Mutating a minibinder against a Crp/Fnr family regulator

The target is a Crp/Fnr family transcriptional regulator from an unclassified Mariprofundus.

Target sequence: MSNPKFNSEDFQGAPEISVKKGACLIYRGEASQKIAYFIVSGSVEVKTECVDGTQLLLYKLGPGELFGELVFMGVSERTASVYAVENATLIKINENSWQKCMQNPEFLKKVYDILLHRFIETTEVVNRLGQSTVLHRLCIYLISLPQWRQSDADVIRVTLPSNAKLAMMVNCTRERMSAVMRHFYNSGVIEKVGSDGEVLLSHARLLEMTTG

Starting minibinder: MTEEELLEFMQDIANLLAALESPEGYIETASKIGKGKGLDLSNEEDLDKFVDQFEENLKLADEWFEKQ

Predicted structure:
């Protein structure tokens, strides 16, 4: 529901910067400097791309909010682009400032809550607007099944997990997984045989879906 | 749960969040996390264990913060 908020006083000594509307503060895919930002005033938008090149707005952030912090938690590349949508004042947070803040359990809780909140929201946005990504995730899962190692055959017969479990594995809703599975059945990518979730899978057809 | 285990769990969440823009990245990232825990996520029993452990870590993290 609500985004966790931070206080500018949490970042004592860190430099302020001013940026103009339209500035790109973080570019997706660039190797990251270990810098995060706290918004004192103004607002930014966080955007990423689907597999088909469509841009997705993940979230909009305003005063009291952080962005770019994943680099402090083992993420080596910027995962989304961030743009100022109005003139903004930001505090730049380096690794030393971050490490000091993380010693405070109240600050640590806010970071944990942000990670969970953004994970849930990003999942919903990707699933709602990025249906092709769910299809690719499912194909990768199916290609990874150990049953392929039991035979050199292009086609195998397997029992799939429930749609609920499949949805968890590829991080989408059960309803979205049901729609994707219906699409795969109707198109013949997956052939339903017998009962209780038995299907025929073709390695070549699944690979075609992931490369095309 | 120790503070080190909490920070590791938070790192797992951060890597999964970062991977959401690519289907190959997300599943690959989840599999790497599982492998570090001795689980092969292409195996259904291990996948169930991974999900159960993730949910348990959510509870343990909440408990850790309540004690602070």
């Amino acid at each position: 529901m609500s985004n966790p908020k931070f206080n500018s006083e949490d970042f004592q000594g860190a430099p302020e910067i001013s940026v103009k509307k339209g500035a790109c503060l973080i570019y997706r895919g660039e190797a990251s400097q270990k810098i995060a930002y706290f918004i004192v005033s103004g607002s930014v938008e966080v955007k990423t791309e689907c597999v088909d090149g469509t841009q997705l707005l993940l979230y909009k952030l305003g005063p009291g909010e952080l962005f770019g912090e994943l680099v402090f938690m083992g993420v080596s590349e910027r995962t989304a682009s961030v743009y100022a949508v109005e003139n903004a004042t930001l505090i730049k947070i380096n690794e030393n400032s971050w490490q000091k803040c993380m010693q405070n359990p109240e600050f640590l809780k806010k970071v944990y809550d942000i990670l969970l909140h953004r994970f849930i929201e990003t999942t919903e946005v990707v699933n709602r607007l990025g249906q092709s990504t769910v299809l690719h995730r499912l194909c990768i899962y199916l290609i990874s099944l150990p049953q392929w190692r039991q035979s050199d055959a292009d086609v195998i017969r397997v029992t799939l997990p429930s749609n609920a479990k499949l949805a968890m594995m590829v991080n989408c809703t059960r309803e979205r997984m049901s729609a994707v599975m219906r699409h795969f059945y109707n198109s013949g990518v997956i052939e339903k045989v017998g009962s209780d979730g038995e299907v025929l899978l073709s390695h070549a057809r699944l690979l075609e879906m992931t490369t095309g | 749960m120790t503070e080190e285990e909490l920070l590791e769990f938070m790192q797992d969440i951060a890597n999964l969040l970062a991977a959401l823009e690519s289907p190959e990245g997300y599943i690959e990232t989840a599999s790497k996390i599982g492998k570090g825990k001795g689980l092969d996520l292409s195996n259904e029993e291990d996948l169930d264990k991974f999900v159960d452990q993730f949910e348990e870590n959510l509870k343990l993290a909440d408990e850790w913060f309540e004690k602070q």

Every structure and every change in binding described here is a computed prediction, unconfirmed by measurement.

Q: Does the Phe65Tyr variant, altered in the binder's third helix, lose affinity for the target?

A: No, predicted affinity is about preserved. Phe65 lies against target Leu108, Lys109 and Tyr112. Tyrosine, the same ring with a hydroxyl, gives up Leu108 and Tyr112 but meets Asp113 and makes a backbone hydrogen bond with Lys109. Gains and losses seem to cancel, and the starting sequence remains the working design.

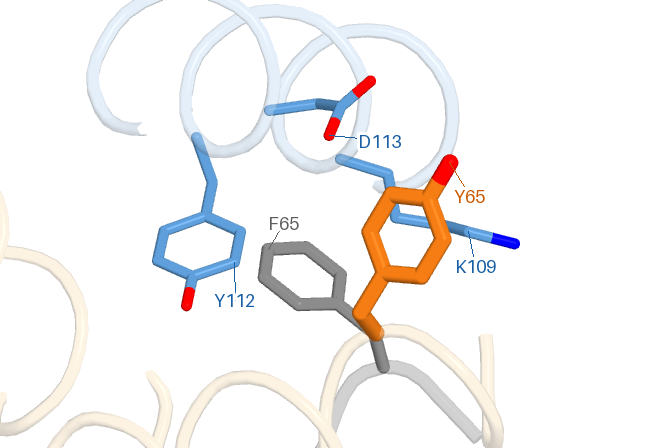
Phe65Tyr near target Lys109, Tyr112 and Asp113, with the old binder laid onto the new pose, the old side chain gray, the new one orange and target residues blue. Dashes in these pictures mark polar contacts in a single prediction; the description keeps to bonds found in a majority of the models.

Q: Claim: Ile27Val, in the second helix, makes a better binder than the working design. Agree or disagree?

A: Agree, it is predicted to bind better. Valine keeps isoleucine's contacts with target Arg137, Ile140 and Tyr141 and adds Met169. Binder Tyr26 also reaches target Arg137, and binder Glu44 reaches target Lys165. Trimming a methyl group may let this part of the binder settle closer. Val27 joins the working design.

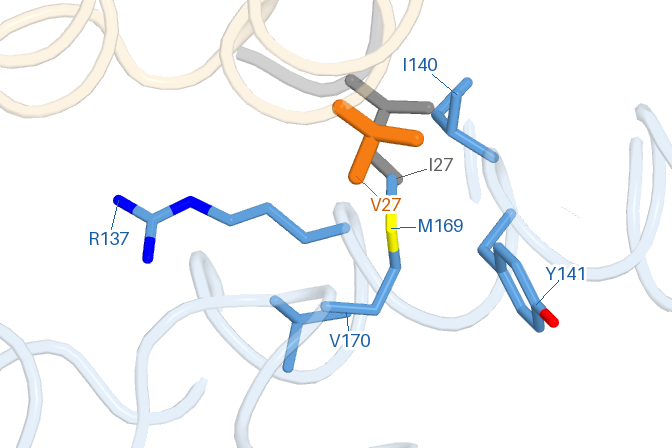
Ile27Val among target Arg137, Ile140, Tyr141 and Met169.

Q: Which direction does binding move with Tyr26Phe, next door in the same helix?

A: Sharply downward, in the prediction. Tyr26 rests against target Arg137, Val170 and Asn171, whereas phenylalanine finds no lasting partner. Neighboring Val27 also loses target Tyr141 and Met169. Only a hydroxyl has gone, which suggests that this polar tip helps seat the ring beside the arginine and asparagine.

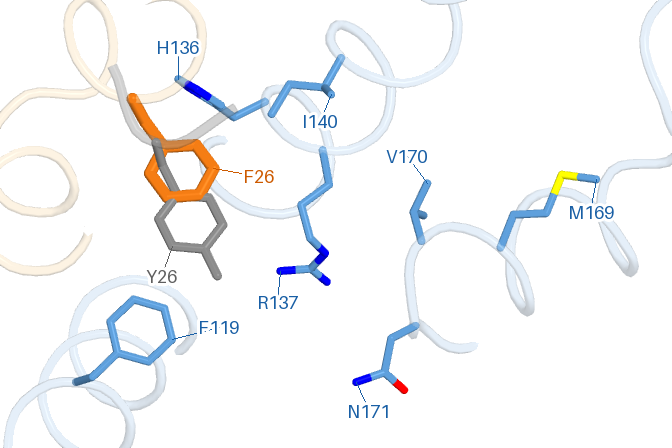
Tyr26Phe near target Arg137, Val170 and Asn171.

Q: If we make Tyr26Met, do we lose affinity?

A: Yes, predicted affinity falls steeply. The flexible methionine touches target Phe119 instead of tyrosine's partners, and binder Val27 comes away from target Arg137, Ile140 and Tyr141. Both replacements at 26 disturb their neighbor, so the tyrosine appears to hold this stretch of helix in position. It stays.

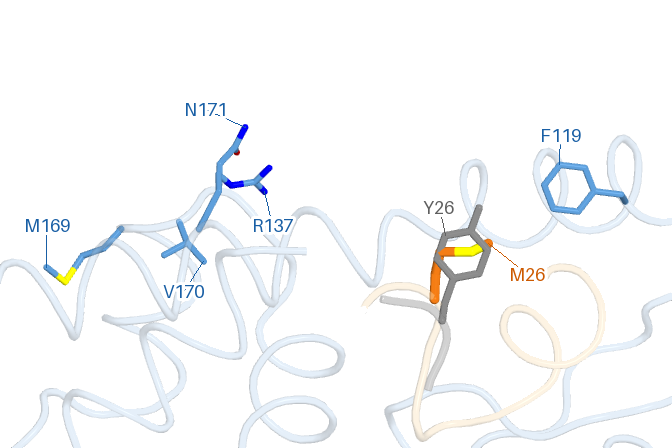
Tyr26Met near target Phe119, Arg137 and Asn171.

Q: Does Val27Glu strengthen the binder's hold on the target?

A: No, modelled binding gets weaker. One might expect glutamate to pair with target Arg137, but no salt bridge appears. It keeps Tyr141 and Met169 and loses both Arg137 and Ile140. A charged group probably pays for shedding its water on this largely hydrophobic patch and gets little back. We keep valine.

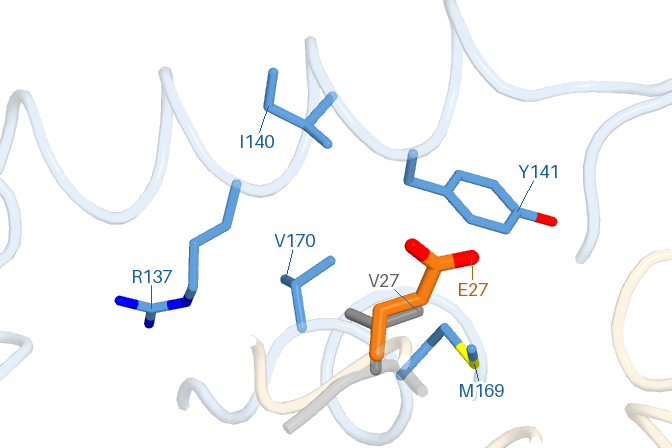
Val27Glu among target Arg137, Ile140, Tyr141 and Met169.

Q: Does the Leu20Val variant, altered late in the first helix, lose affinity?

A: No, computed affinity is roughly unchanged. Leucine spans target Phe119, Thr122, Thr123 and Asn171, while the shorter valine retains only Phe119 and Thr122. Binder Leu16 now touches Phe119 as well, which may compensate. The working design keeps Leu20.

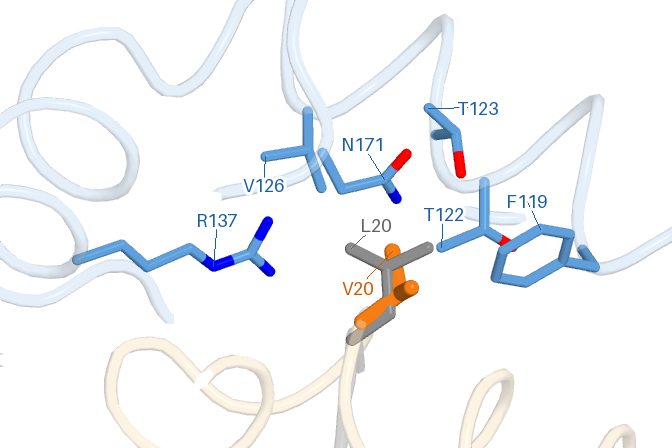
Leu20Val near target Phe119, Thr122, Thr123 and Asn171.

Q: Claim: Met10Val, earlier in the first helix, improves on the working design. Agree or disagree?

A: Disagree; the two are predicted to be about equal. Methionine extends across target Leu108, Val111, Tyr112 and Leu115, and valine reaches only Tyr112. However, binder Ile13 gains target Tyr112 and binder Ala14 gains target Leu115, so neighbors seem to share out the hydrophobic surface. Met10 remains.

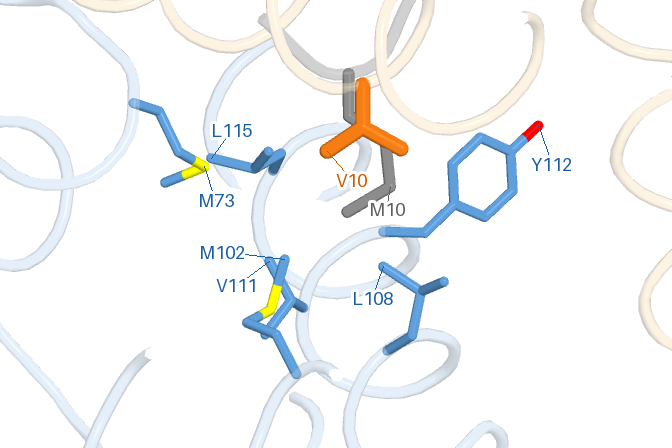
Met10Val near target Leu108, Val111, Tyr112 and Leu115.

Q: Which way does binding move with Leu41Ile, in the loop before the third helix?

A: Downward, by prediction. Leucine leans on target Met169, which isoleucine only grazes, and binder Val27 loses target Ile140 and Met169. The two side chains are equal in size, but isoleucine branches nearer the backbone, so shape is the likely cause. The candidate is set aside.

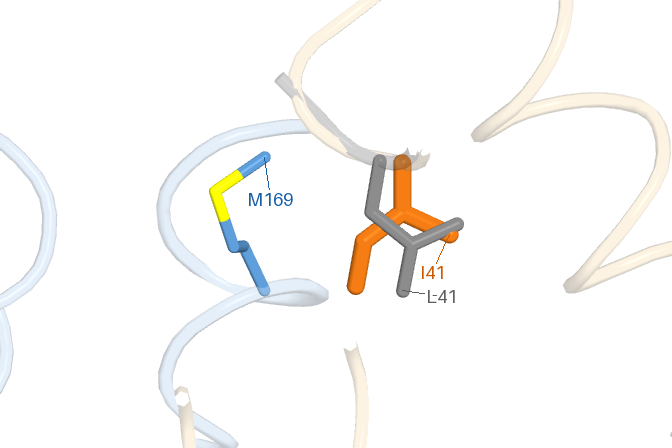
Leu41Ile beside target Met169.

Q: If we make Ala18Val in the first helix, do we lose affinity?

A: Yes, predicted affinity falls. Alanine touches target Val75, and valine adds Leu70 and Thr79, so the result is worse despite the extra contact. The added bulk may crowd a close approach, and a side chain branched at its beta carbon suits a helix less well than alanine. Ala18 stays.

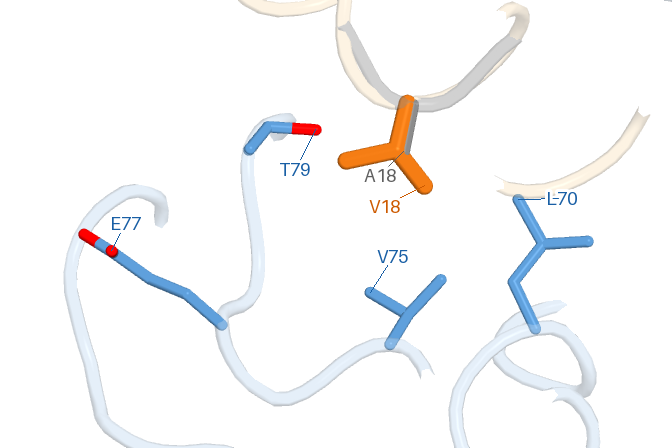
Ala18Val near target Leu70, Val75 and Thr79.

Q: Does Leu47Ile, in the third helix, strengthen binding?

A: No, modelled binding stays about the same. Leucine contacts target Lys165 and Met169; isoleucine keeps Lys165 and exchanges Met169 for Pro161. Here an alternative nonpolar partner lies within reach, which may be why a swap that hurt at position 41 is tolerated. The working design is unchanged.

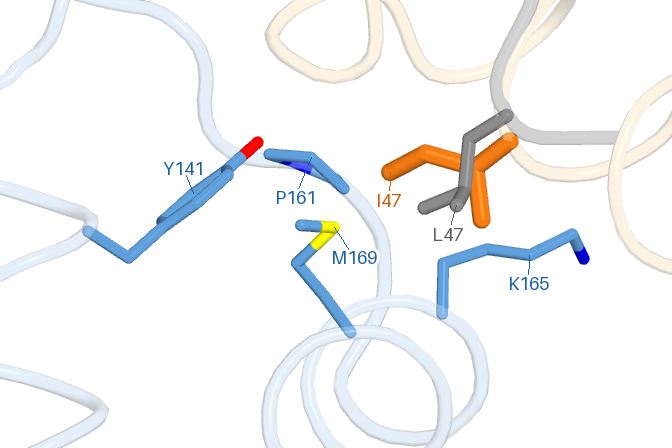
Leu47Ile near target Pro161, Lys165 and Met169.

Q: Does the Met10Ile variant lose affinity for the target?

A: No, it is expected to bind about as well. Isoleucine retains target Leu108 and Tyr112 but misses Val111 and Leu115. As with valine, binder Ile13 and Ala14 pick up target Tyr112 and Leu115, respectively. Position 10 seems to accept several hydrophobic shapes, and methionine is kept.

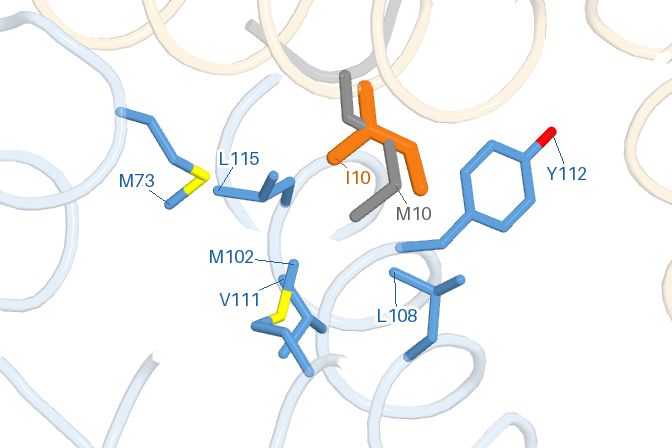
Met10Ile near target Leu108, Val111, Tyr112 and Leu115.

Q: Claim: Phe65Tyr, now made alongside Val27, gives a better binder than the working design. Agree or disagree?

A: Disagree; it is predicted to bind far worse. Tyrosine again loses target Leu108 and Tyr112, but this time keeps only Lys109, without the hydrogen bond or the Asp113 contact. Far along the interface, binder Glu21 loses target Thr48 and Leu58. The lost packing apparently goes uncompensated, though the contacts do not explain why the two backgrounds differ. A mutation that is neutral in one sequence can be costly in a close relative. Phe65 stays.

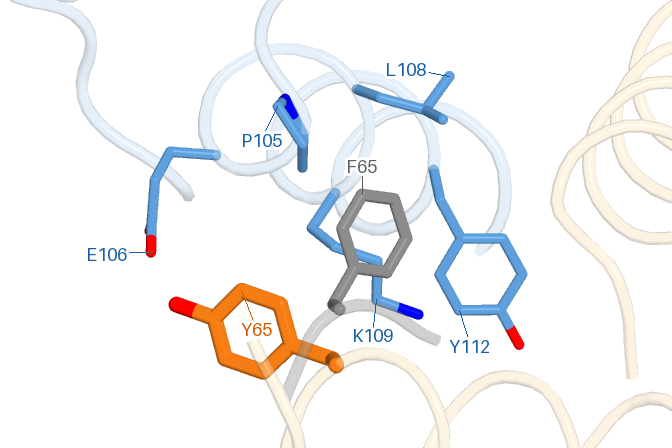
Phe65Tyr near target Leu108, Lys109 and Tyr112.

Q: Which direction does binding move with Ala61Pro, in the third helix?

A: The prediction points downward. Both residues touch target Tyr112, but elsewhere binder Leu20 loses target Phe119, and binder Glu21 loses its backbone hydrogen bond with target Thr48. Proline lacks the amide hydrogen a helix needs, so it may distort the bundle and alter distant contacts. Alanine is retained.

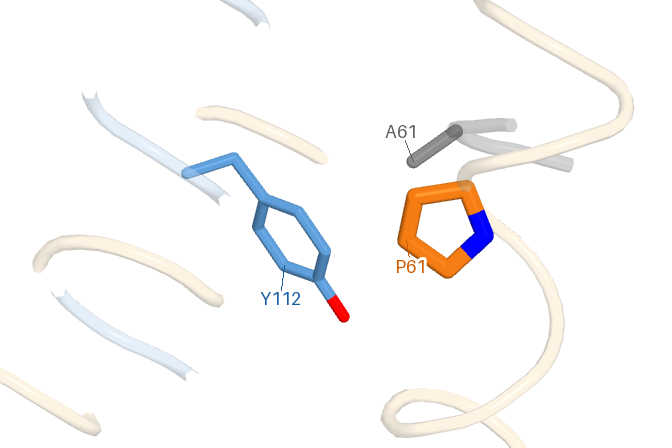
Ala61Pro beside target Tyr112.

Q: If we make Leu20Pro, do we lose affinity?

A: Yes, computed affinity drops. Proline holds none of leucine's contacts with target Phe119, Thr122, Thr123 and Asn171. The binder shifts on the target, and its Glu21 leaves target Thr48 and Leu58. Since valine was tolerated, the likely trouble is the loss of all packing here, together with a strained helix. Leu20 stays.

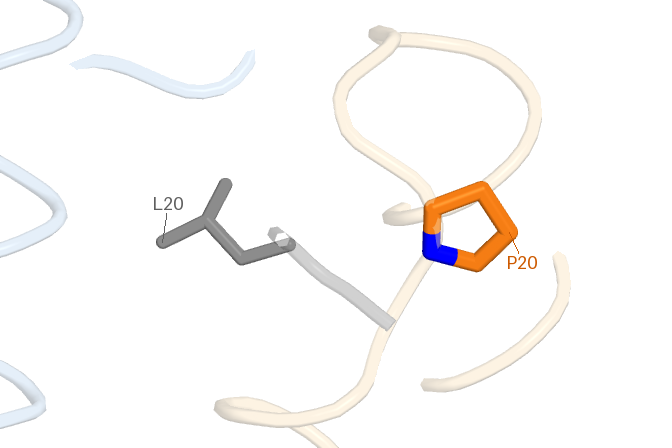
Leu20Pro with the old binder laid onto the new pose and no target residue close enough to draw.

Q: Does Ala18Ile strengthen binding to the target?

A: No, predicted binding gets much weaker. Like valine, isoleucine adds target Leu70 and Thr79 to alanine's Val75. Meanwhile binder Val27 loses target Met169, and binder Glu44 loses target Lys165. The penalty grows from valine to isoleucine, consistent with a tight spot where bulk pushes other parts of the binder out of place. We keep alanine.

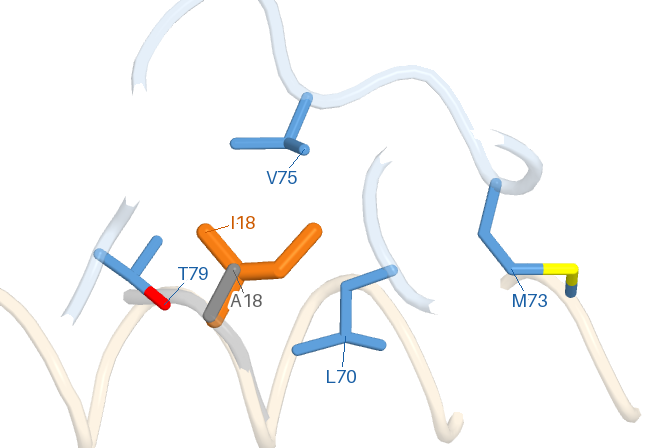
Ala18Ile near target Leu70, Val75 and Thr79.

Q: Does the Pro23Gln variant, altered in the loop after the first helix, lose affinity?

A: No, it gains predicted affinity. Proline touches target Cys50 and Val51; glutamine keeps Cys50, leaves Val51 and reaches Glu49 and Leu56 on the target's strands. Binder Ser22 gains a backbone hydrogen bond with target Arg28, and binder Glu21 meets target Tyr59. A longer polar side chain and a freer backbone may both help the loop fit this partly polar surface. Gln23 joins Val27 in the working design.

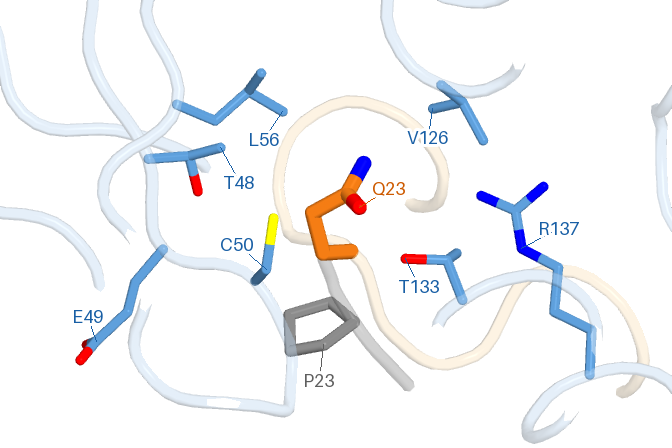
Pro23Gln near target Glu49, Cys50 and Leu56.

Q: Claim: Leu58Gln, in the binder's third helix, binds better than the working design. Agree or disagree?

A: Disagree; the prediction is about equal. Leucine sits against target Leu116, while glutamine only brushes Leu116 and Tyr112. That hydrophobic contact seems to contribute little, perhaps because binder Ile13 also covers target Leu116 in the working design. The mutation is not carried forward.

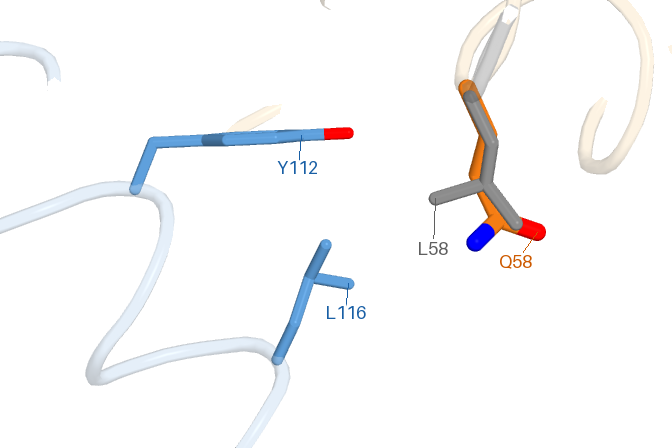
Leu58Gln near target Tyr112 and Leu116.

The best design overall is Ile27Val/Pro23Gln, which has a confidently modelled interface and is predicted to bind far better than the starting sequence.

Final minibinder: MTEEELLEFMQDIANLLAALESQEGYVETASKIGKGKGLDLSNEEDLDKFVDQFEENLKLADEWFEKQ

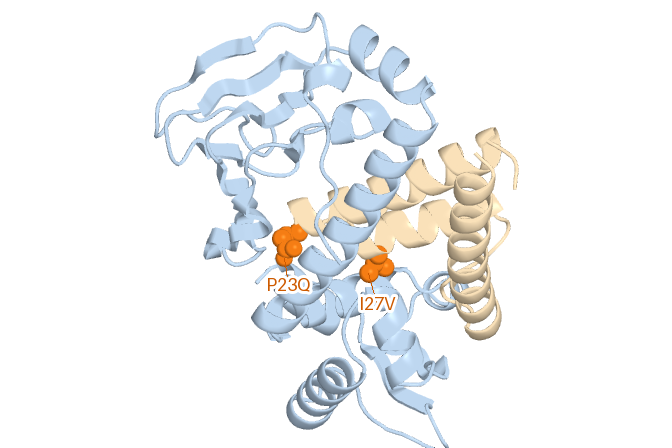
The whole final complex, with the target pale blue, the binder pale orange and the side chains at mutated positions 23 and 27 as orange spheres.

What does this target want from a binder? The predictions favor hydrophobic cover along its helical face from Leu108 to Phe119, supplied by binder Phe9, Met10, Ile13, Leu16, Leu17, Leu20, Ala61, Trp64 and Phe65. Most of these were not varied. Positions 10 and 20 tolerate valine and position 58 tolerates glutamine, while phenylalanine is the safer choice at 65.

Around target Arg137, Ile140, Tyr141 and Met169, the predictions are more exacting. They favor tyrosine, hydroxyl included, at binder position 26, a compact nonpolar valine at 27, and leucine over isoleucine at 41. Nearby, binder Glu44 and Asp48 form modelled salt bridges with target Lys165. Facing the target's strands, glutamine is favored over proline at 23, beside the hydrogen bonds of binder Glu21 and Ser22, and position 18 does best as a small alanine against target Val75.

The predictions argue against branched bulk at 18, a negative charge at 27, phenylalanine or methionine at 26, and proline at helical positions 20 and 61. They favor side chains that leave their neighbors well seated, even over those that touch more of the target themselves.